# Design review: a minibinder for an arginine-rich tetratricopeptide repeat protein

The target is a tetratricopeptide repeat protein from an unclassified *Rathayibacter*, and the binder is an 83-residue helical minibinder. Everything below, structures and outcomes alike, was computed; no binding was ever measured.

Target sequence: MAEFSAPVENVDAASAAVLIRRGVALRELGVIEGALEAFDRVVRPTVTSARPVELRAEALLERASTLLSDGRTAPARRDLERVLSRNPDSAAAHELLAVTGR

Starting design: MSDDDRDELLNLLNDIEVILKRTGRSPRDIRKVRKLVVSVKKREVSDEDVREMQELVDEERRLGGDPDDLDNFKDAYEILRSR

This is the structural model for those sequences.
């Protein structure tokens, strides 16, 4: 029986996709803190530099949407601006930014 | 600075310290971040703190590393600047 295993220090594409689906499911259940934790694991820096960049934008959009549902507009806007800095034509980011009404 | 902005800034500074350690930055740069954390917790952010954060942004930009890491530095600077 393993008493300890090293935490996953990088997040590959398959793991990132699972984390995003987990976060969405937790948000749908109203478990906002759990949803944010799942999205954070995709977005936030790790002790290694190896992570899939292609799912980062999706995680940012989902984190922003979750933050908006929790009334936290300023951090949501920052996530959306990160998405737009890489893809200015993101319809999802523009749509969510319009919801901030600002 | 709002409580939400302060909490976000503390998270960003923690992430910045992770980035600095991972990329082998000098203990001086890590101490700058830790000093910023103390100032933010005390709600005593000075003009010098803002200048030090700008210097950290400029250095990270110059080194040309992962642009996702640079986002953390930029966001921290913007919150500090807008205080």
């Amino acid at each position: 029986m393993a008493e300890f295993s090293a935490p996953v220090e990088n997040v590959d594409a398959a793991s990132a996709a699972v984390l995003i689906r987990r976060g969405v499911a937790l948000r749908e259940l109203g478990v906002i803190e759990g949803a944010l934790e799942a999205f954070d694991r995709v977005v936030r820096p790790t002790v290694t530099s190896a992570r899939p960049v292609e799912l980062r934008a999706e995680a940012l959009l989902e984190r922003a949407s979750t933050l908006l549902s929790d009334g936290r507009t300023a951090p949501a806007r920052r996530d959306l601006e990160r998405v737009l800095s890489r893809n200015p034509d993101s319809a999802a980011a523009h749509e969510l930014l319009a919801v901030t009404g600002r | 600075m709002s409580d939400d902005d302060r909490d976000e800034l503390l998270n960003l500074l923690n992430d910045i310290e992770v980035i600095l350690k991972r990329t082998g930055r000098s203990p001086r740069d890590i101490r700058k971040v830790r000093k910023l954390v103390v100032s933010v917790k005390k709600r005593e952010v000075s003009d010098e703190d803002v200048r030090e954060m700008q210097e950290l942004v400029d250095e990270e930009r110059r080194l040309g590393g992962d642009p996702d890491d640079l986002d953390n530095f930029k966001d921290a600077y913007e919150i500090l600047r807008s205080r």

The site posed a problem of mixed chemistry. Its helices present a cluster of arginines, among them Arg56, Arg78, Arg82 and Arg86, with Asp40 a rare acid. Beside them lies a loop running from Arg44 to Arg51, with small, polar and greasy residues between the charges, and near it a flexible-looking N-terminal stretch that includes Phe4 and Pro7. A binder must cope with dense positive charge and with a more neutral surface at once. The starting design addressed both mainly through its helices 1 and 4. Each mutant below was compared with the parent, meaning the best design at that point.

## 1. E8D and D71Q

The first mutant shortened one acid and neutralized another. In the parent, Glu8 on helix 1 packed against target Pro75 and Arg78 and formed a salt bridge with Arg78. Asp71 on helix 4 formed salt bridges with target Arg56 and Arg86 and packed on Arg82.

The predicted effect was negative, so the parent stayed. Asp8 kept all of Glu8's modelled contacts, while Gln71 kept only the packing on Arg82. A likely reason is that a neutral amide could not replace Asp71's charge pairing, though the two substitutions were not separated.

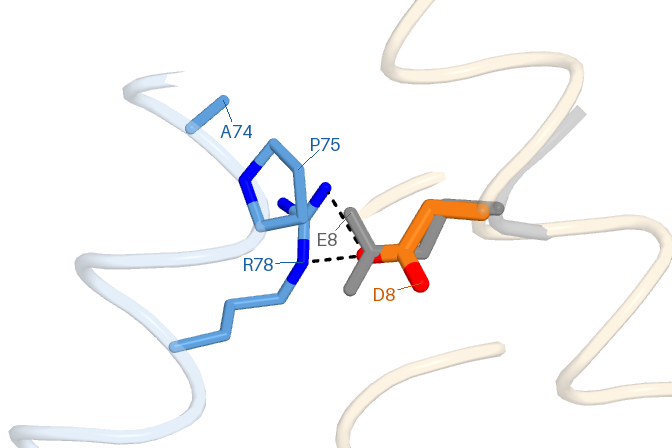
Close-up of E8D, with the old side chain in gray, the new one in orange and target residues Ala74, Pro75 and Arg78 in blue. Here and below, any dashes link polar atoms that lie close in one sampled model; the discussion ignores those that don't recur across predictions.

## 2. I19Q and D71S

Ile19, on helix 1, packed on target Pro45. Asp71 was again the parent's partner for Arg56 and Arg86, here replaced by a short, neutral serine.

This pair was predicted to be strongly deleterious, and the parent was retained. Gln19 still packed on Pro45, and Ser71 still touched Arg82 but lost both salt bridges. Elsewhere, the binder's Asp66 gained a salt bridge with Arg86 while Asp5 lost its own with Arg78. The lost charge pairing probably contributed; the polar swap at position 19 may have as well.

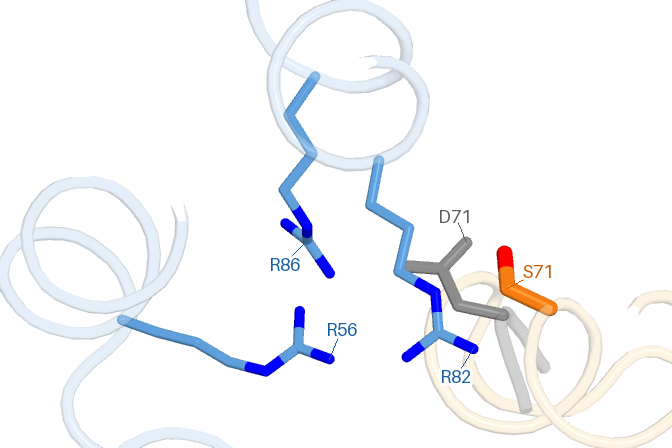
Close-up of D71S, with target residues Arg56, Arg82 and Arg86.

## 3. D5Y and P67W

Asp5, near the start of helix 1, formed a salt bridge with target Arg78. Pro67, at the start of helix 4, used its backbone to hydrogen-bond to Arg86. Both were exchanged for large aromatic residues.

Predicted binding was far weaker, and neither substitution was kept. The model gave no trustworthy placement for the new side chains, so their contacts cannot explain the result. Losing the negative charge at position 5 is one plausible factor.

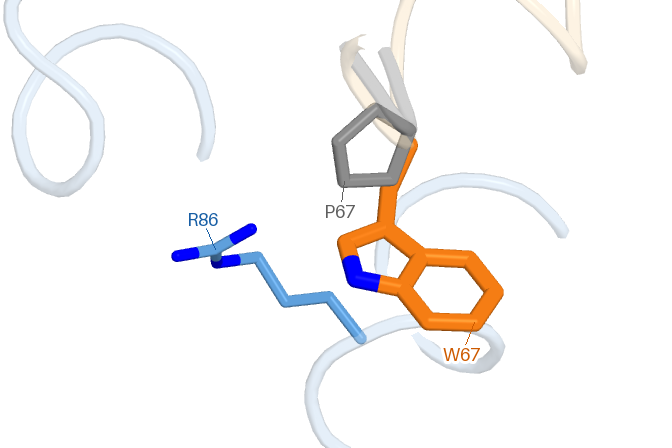
Close-up of P67W, with target residue Arg86.

## 4. D66Y and D68N

Asp66, in the loop before helix 4, formed a salt bridge with target Arg51. Asp68, on helix 4, packed on Arg56 and formed salt bridges with Arg56 and Arg86. The mutant replaced the first with an aromatic residue and the second with its neutral amide.

It was expected to reduce affinity by a large margin, leaving the parent in place. Again the new interface could not be modelled reliably. Removing two negative charges beside several arginines offers a reasonable but unproven explanation.

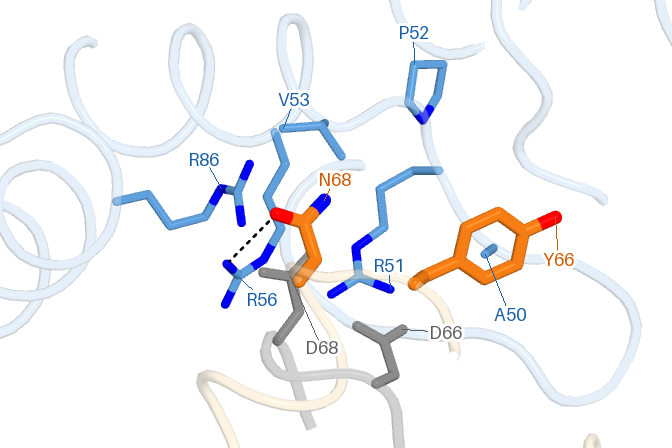
Close-up of D66Y and D68N, with target residues Ala50, Arg51, Pro52, Val53, Arg56 and Arg86.

## 5. N14E and E17N

Both positions lie on helix 1. Asn14 made only marginal contact with target Arg44, and Glu17 had no lasting contact with the target. The mutant added an acid at the first position and removed one at the second.

Predicted binding was stronger, and both substitutions were carried into a new parent. Glu14 formed a salt bridge with Arg44, whereas Asn17 still had no stable partner. The backbone of binder Asn11 also gained a hydrogen bond to Arg44, while Arg22 lost its packing on Ser49. The new charge pair is the likeliest source of the gain, although E17N was not tested alone.

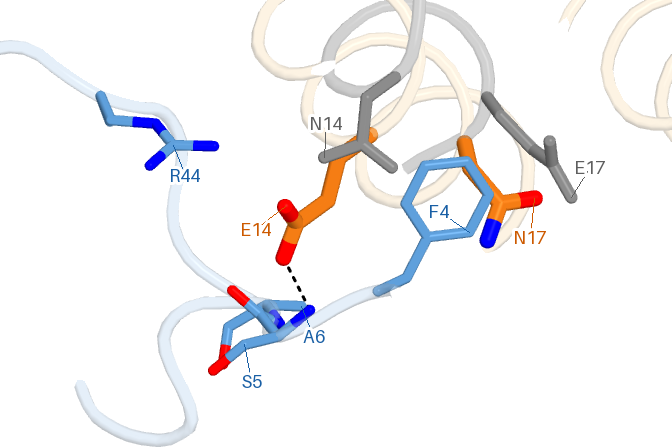
Close-up of N14E and E17N, with target residues Phe4, Ser5, Ala6 and Arg44.

## 6. N11K and V18L

In the new parent, Asn11 packed on target Arg44 and hydrogen-bonded to it through its backbone. Val18, further along helix 1, packed on Thr46 and Val47. The substitutions brought in a positive charge and a larger hydrophobic side chain.

The pair was predicted to be beneficial, and both changes joined the parent. Lys11 formed a salt bridge with target Asp40 and still packed on Arg44; Leu18 packed on Pro7 and Thr46. Glu14 gained a hydrogen bond to Ser5, Asn17 packed on Phe4, and Arg22 added a hydrogen bond to the backbone of Thr48, but Asn72 lost its bond to Arg82. Opposite charge at Asp40 and greater hydrophobic size may both have helped; their shares are unknown.

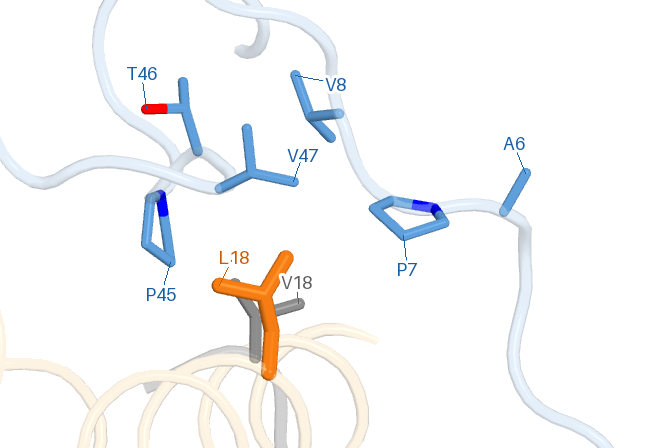
Close-up of V18L, with target residues Ala6, Pro7, Val8, Pro45, Thr46 and Val47.

## 7. D7E and L12Y

Asp7 had no stable target contact in the parent, and Leu12 only grazed target Arg82. Both sit on helix 1.

The mutant's predicted effect was negative, and the parent did not change. Glu7 came marginally near Arg72, and Tyr12 packed on and hydrogen-bonded to Arg78. Meanwhile, Glu8 lost its salt bridge with that same arginine and packed on Pro75 instead. The bulky tyrosine may have displaced a useful charge pair, so its new contacts need not have been a net gain.

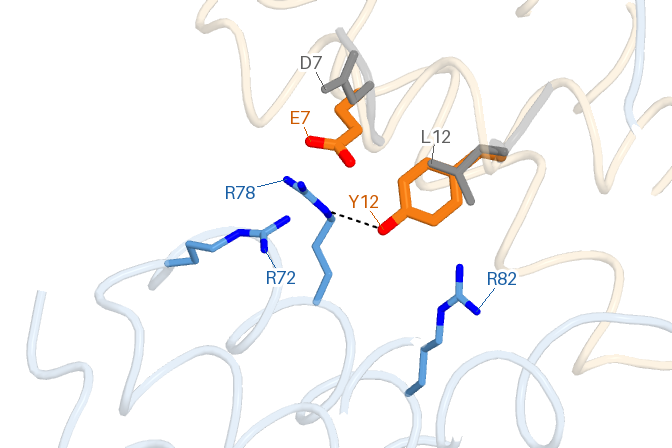
Close-up of D7E and L12Y, with target residues Arg72, Arg78 and Arg82.

## 8. R22S and R34Y

Arg22, toward the end of helix 1, hydrogen-bonded to the backbone of target Thr46 and Thr48 and packed on Val47, Thr48 and Ser49. Arg34, on helix 2, packed on Met1. The mutant put a short serine at the first position and an aromatic ring at the second.

It was expected to reduce affinity, so both arginines stayed. Ser22 retained only slight contact with Val47, while Tyr34 packed on Phe4. Glu8 gained packing on Pro75, and Asn72 regained a hydrogen bond to Arg82. Serine was probably too short to replace Arg22's contacts, although R34Y could also have contributed.

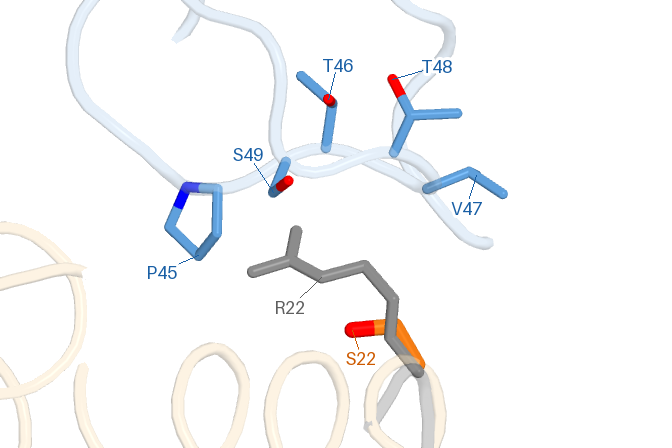
Close-up of R22S, with target residues Pro45, Thr46, Val47, Thr48 and Ser49.

## 9. D3R and G65S

Asp3, on helix 1, and Gly65, in the loop before helix 4, both lacked stable target contacts in the parent.

This mutant was predicted to be essentially neutral, and the parent was kept. Neither new residue touched the target steadily. Small changes elsewhere went both ways: Glu8 packed on Pro75 and Asn72 bonded to Arg82, but Arg34 lost Met1 and Asp71 lost its salt bridge with Arg56. The absence of direct contacts fits the flat result.

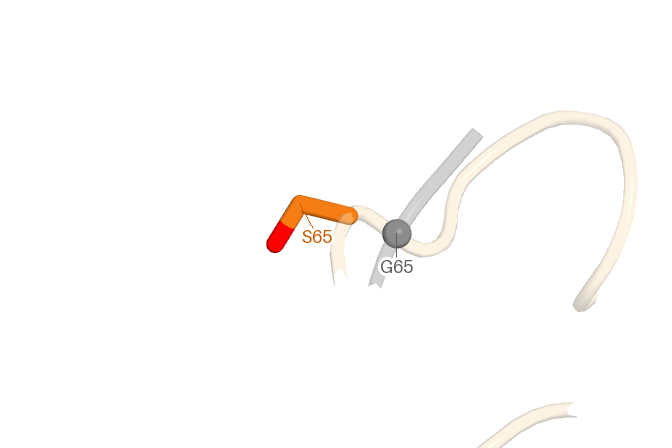
Close-up of G65S, with no target residue close enough to be drawn.

## 10. R22Q and D68L

Here Arg22, with its bonds and packing along Thr46 to Ser49, became a neutral glutamine. Asp68, paired with target Arg56 and Arg86, became a hydrophobic leucine.

Predicted binding was much weaker, and the parent held. Gln22 hydrogen-bonded to the backbone of Thr46 and Val47 and to Arg51, but packed only on Val47. Leu68 packed on Arg56 and Arg86 without any charge pairing. Asp66 gained a salt bridge with Arg56 and Asn72 a bond to Arg82, while Glu14 and Asn17 lost their contacts with Phe4, and Glu14 its bond to Ser5. Losing the acid at position 68 probably mattered, but the pair does not isolate it.

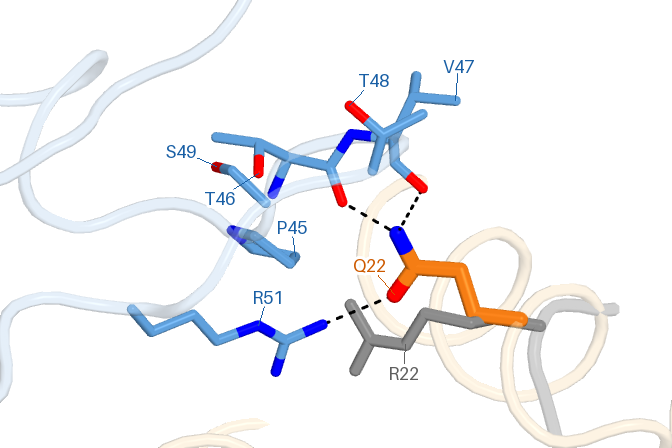
Close-up of R22Q, with target residues Pro45, Thr46, Val47, Thr48, Ser49 and Arg51.

## 11. D5E and E8K

Asp5 and Glu8, both on helix 1, each formed a salt bridge with target Arg78. One substitution lengthened the acid; the other reversed the charge.

The mutant was predicted to be severely deleterious, and neither change was adopted. No dependable placement emerged for either new side chain. Repulsion between Lys8 and Arg78 is a plausible cause, but the effect of D5E remains unresolved.

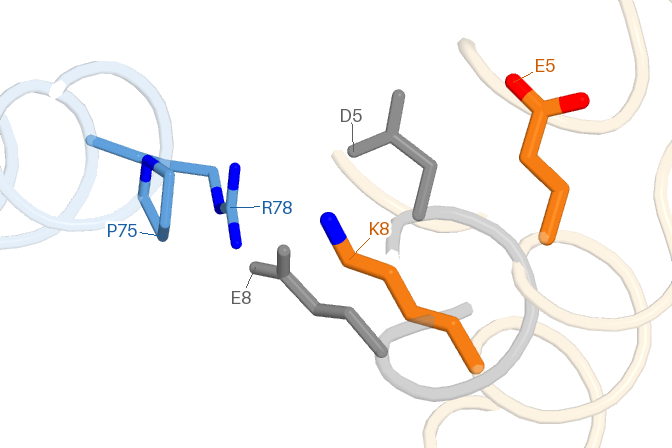
Close-up of D5E and E8K, with target residues Pro75 and Arg78.

## 12. V37K and D75R

Val37, on helix 2, packed on target Phe4. Asp75, on helix 4, packed on Arg78 and formed a salt bridge with Arg82. Both positions received a positive charge.

A large loss of affinity was expected, and the parent remained. Lys37 had no stable contact. Arg75 found a salt bridge with target Glu81 and packed on Arg82. Asp4 gained a salt bridge with Arg72 and Asp71 one with Arg82, but Glu8 came close to the like-charged Asp79, and Glu14 and Asn17 lost their contacts with the N-terminal stretch. Placing a positive charge among the target's arginines was probably unfavorable, despite the new pairing with Glu81.

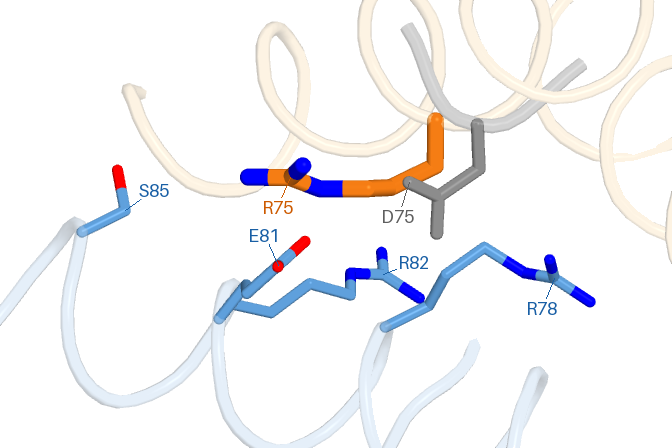
Close-up of D75R, with target residues Arg78, Glu81, Arg82 and Ser85.

## 13. L13K and D71V

Leu13, on helix 1, made slight contact with target Phe4. Asp71 formed its salt bridges with Arg56 and Arg86 and packed on Arg82. The mutant introduced a charge at the first position and a hydrophobic side chain at the second.

The predicted effect was strongly negative, leaving the parent as it was. Neither new side chain could be placed with confidence. Valine cannot pair with arginine's charge, which may be part of the reason.

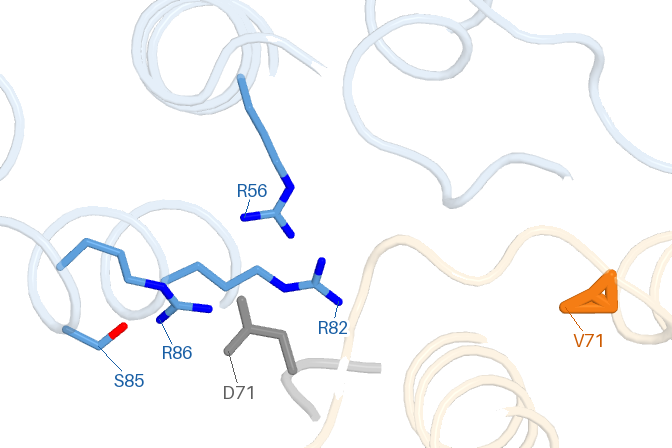
Close-up of D71V, laid onto the earlier design's pose, with target residues Arg56, Arg82, Ser85 and Arg86.

## 14. L12M and R22Q

Leu12 grazed target Arg82, while Arg22 again supplied hydrogen bonds and packing along the Thr46 to Ser49 segment.

Predicted binding fell sharply, and the parent was preserved. Met12 made only marginal contact with Arg78 and Arg82. Gln22 bonded to the backbone of Thr46 and Val47 but lost the packing. Asn72 gained a bond to Arg82; Arg34 lost Met1, Pro67 its backbone bond to Arg86, and Asp71 its salt bridge with Arg56. Glutamine's smaller reach may have weakened the loop contacts, though the size of the drop is not fully explained.

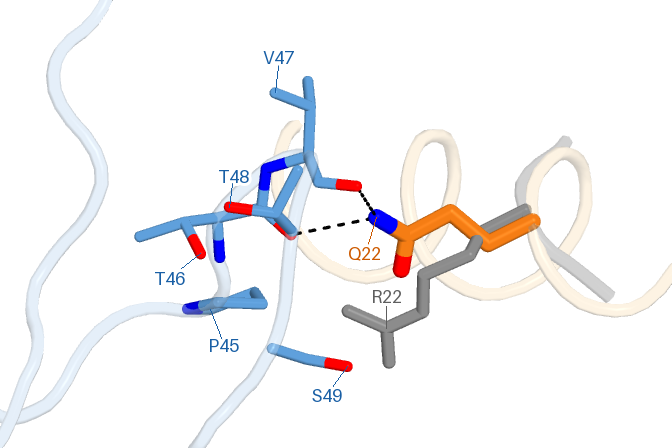
Close-up of R22Q, with target residues Pro45, Thr46, Val47, Thr48 and Ser49.

## 15. L18M and D75Q

Leu18 packed on target Pro7 and Thr46. Asp75 packed on Arg78 and formed a salt bridge with Arg82; its replacement was neutral.

This mutant was expected to reduce affinity greatly, so the parent stood. Met18 actually touched more residues: Pro7, Pro45, Thr46 and Val47. Gln75 packed on Arg78 and Arg82 but lost the salt bridge. Asp4 and Asn72 gained contacts with Arg72 and Arg82, respectively. The missing charge at position 75 is the likelier culprit, but the evidence is indirect.

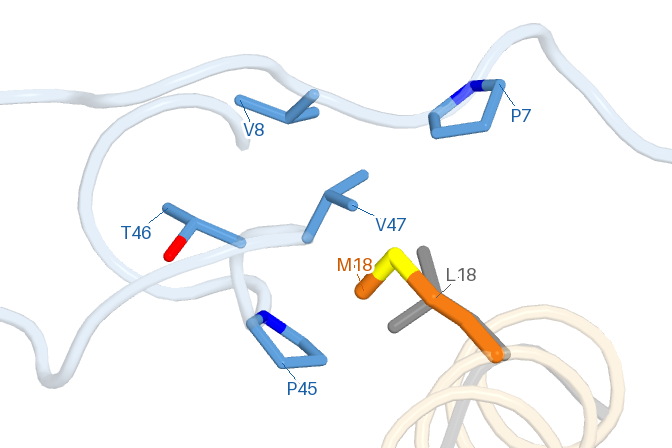
Close-up of L18M, with target residues Pro7, Val8, Pro45, Thr46 and Val47.

## 16. D15Y and D68G

Asp15, on helix 1, packed on target Arg44 and Pro45 and formed a salt bridge with Arg44. Asp68 packed on Arg56 and paired with both Arg56 and Arg86.

The combination was predicted to be highly deleterious, and neither substitution was carried forward. The new contacts could not be modelled reliably. Both changes removed an acid that had faced arginine, a plausible shared cause.

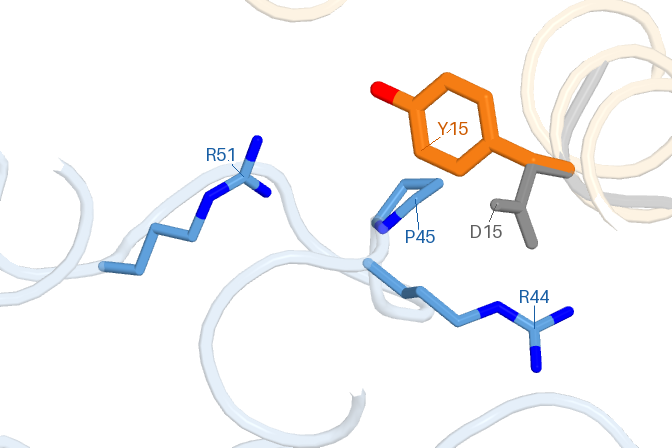
Close-up of D15Y, laid onto the earlier design's pose, with target residues Arg44, Pro45 and Arg51.

## The final design

The best design was the parent established by N11K and V18L, which also carried N14E and E17N. Its predicted binding was far stronger than that of the starting design, and its interface was modelled with confidence.

Final design: MSDDDRDELLKLLEDINLILKRTGRSPRDIRKVRKLVVSVKKREVSDEDVREMQELVDEERRLGGDPDDLDNFKDAYEILRSR

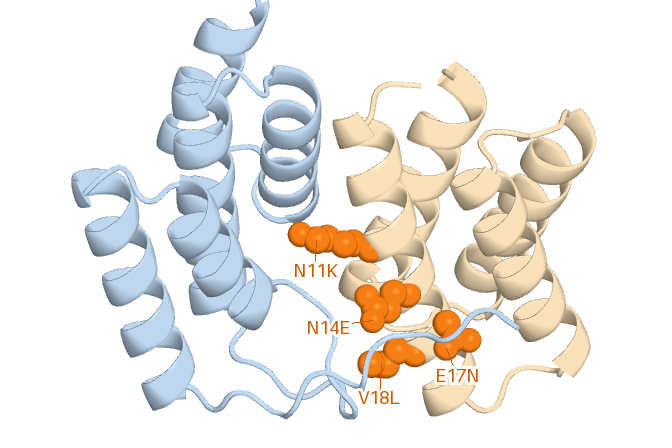
The whole final complex, with the target in pale blue, the binder in pale orange and the side chains that differ from the start as orange spheres.

## What this target wants from a binder

The predictions favor acids facing the target's arginines. On helix 4, Asp68, Asp71 and Asp75 serve Arg56, Arg82 and Arg86; every neutral, hydrophobic or reversed-charge replacement tried there accompanied a loss, though always alongside a second substitution. On helix 1, Asp5 and Glu8 face Arg78, and Glu14 and Asp15 face Arg44. Acid length may matter too, since E8D and D5E both appeared in losing pairs, but neither was isolated.

Positive charge is favored only in particular places. Lys11 suits Asp40, and Arg22 suits the loop from Thr46 to Ser49, where serine and glutamine both accompanied weaker predicted binding. Lysine at position 8 and arginine at position 75 look best avoided.

The neutral surface appears to favor modest hydrophobic side chains: Leu18 near Pro7 and Thr46, Ile19 on Pro45, and Val37 on Phe4. More contact is not automatically better, as the tyrosine at position 12 and the methionine at position 18 suggest. Positions 3 and 65, away from the interface, seem tolerant and offer little direct leverage. The most useful next step would be to test the paired substitutions singly, starting with N14E, N11K and V18L.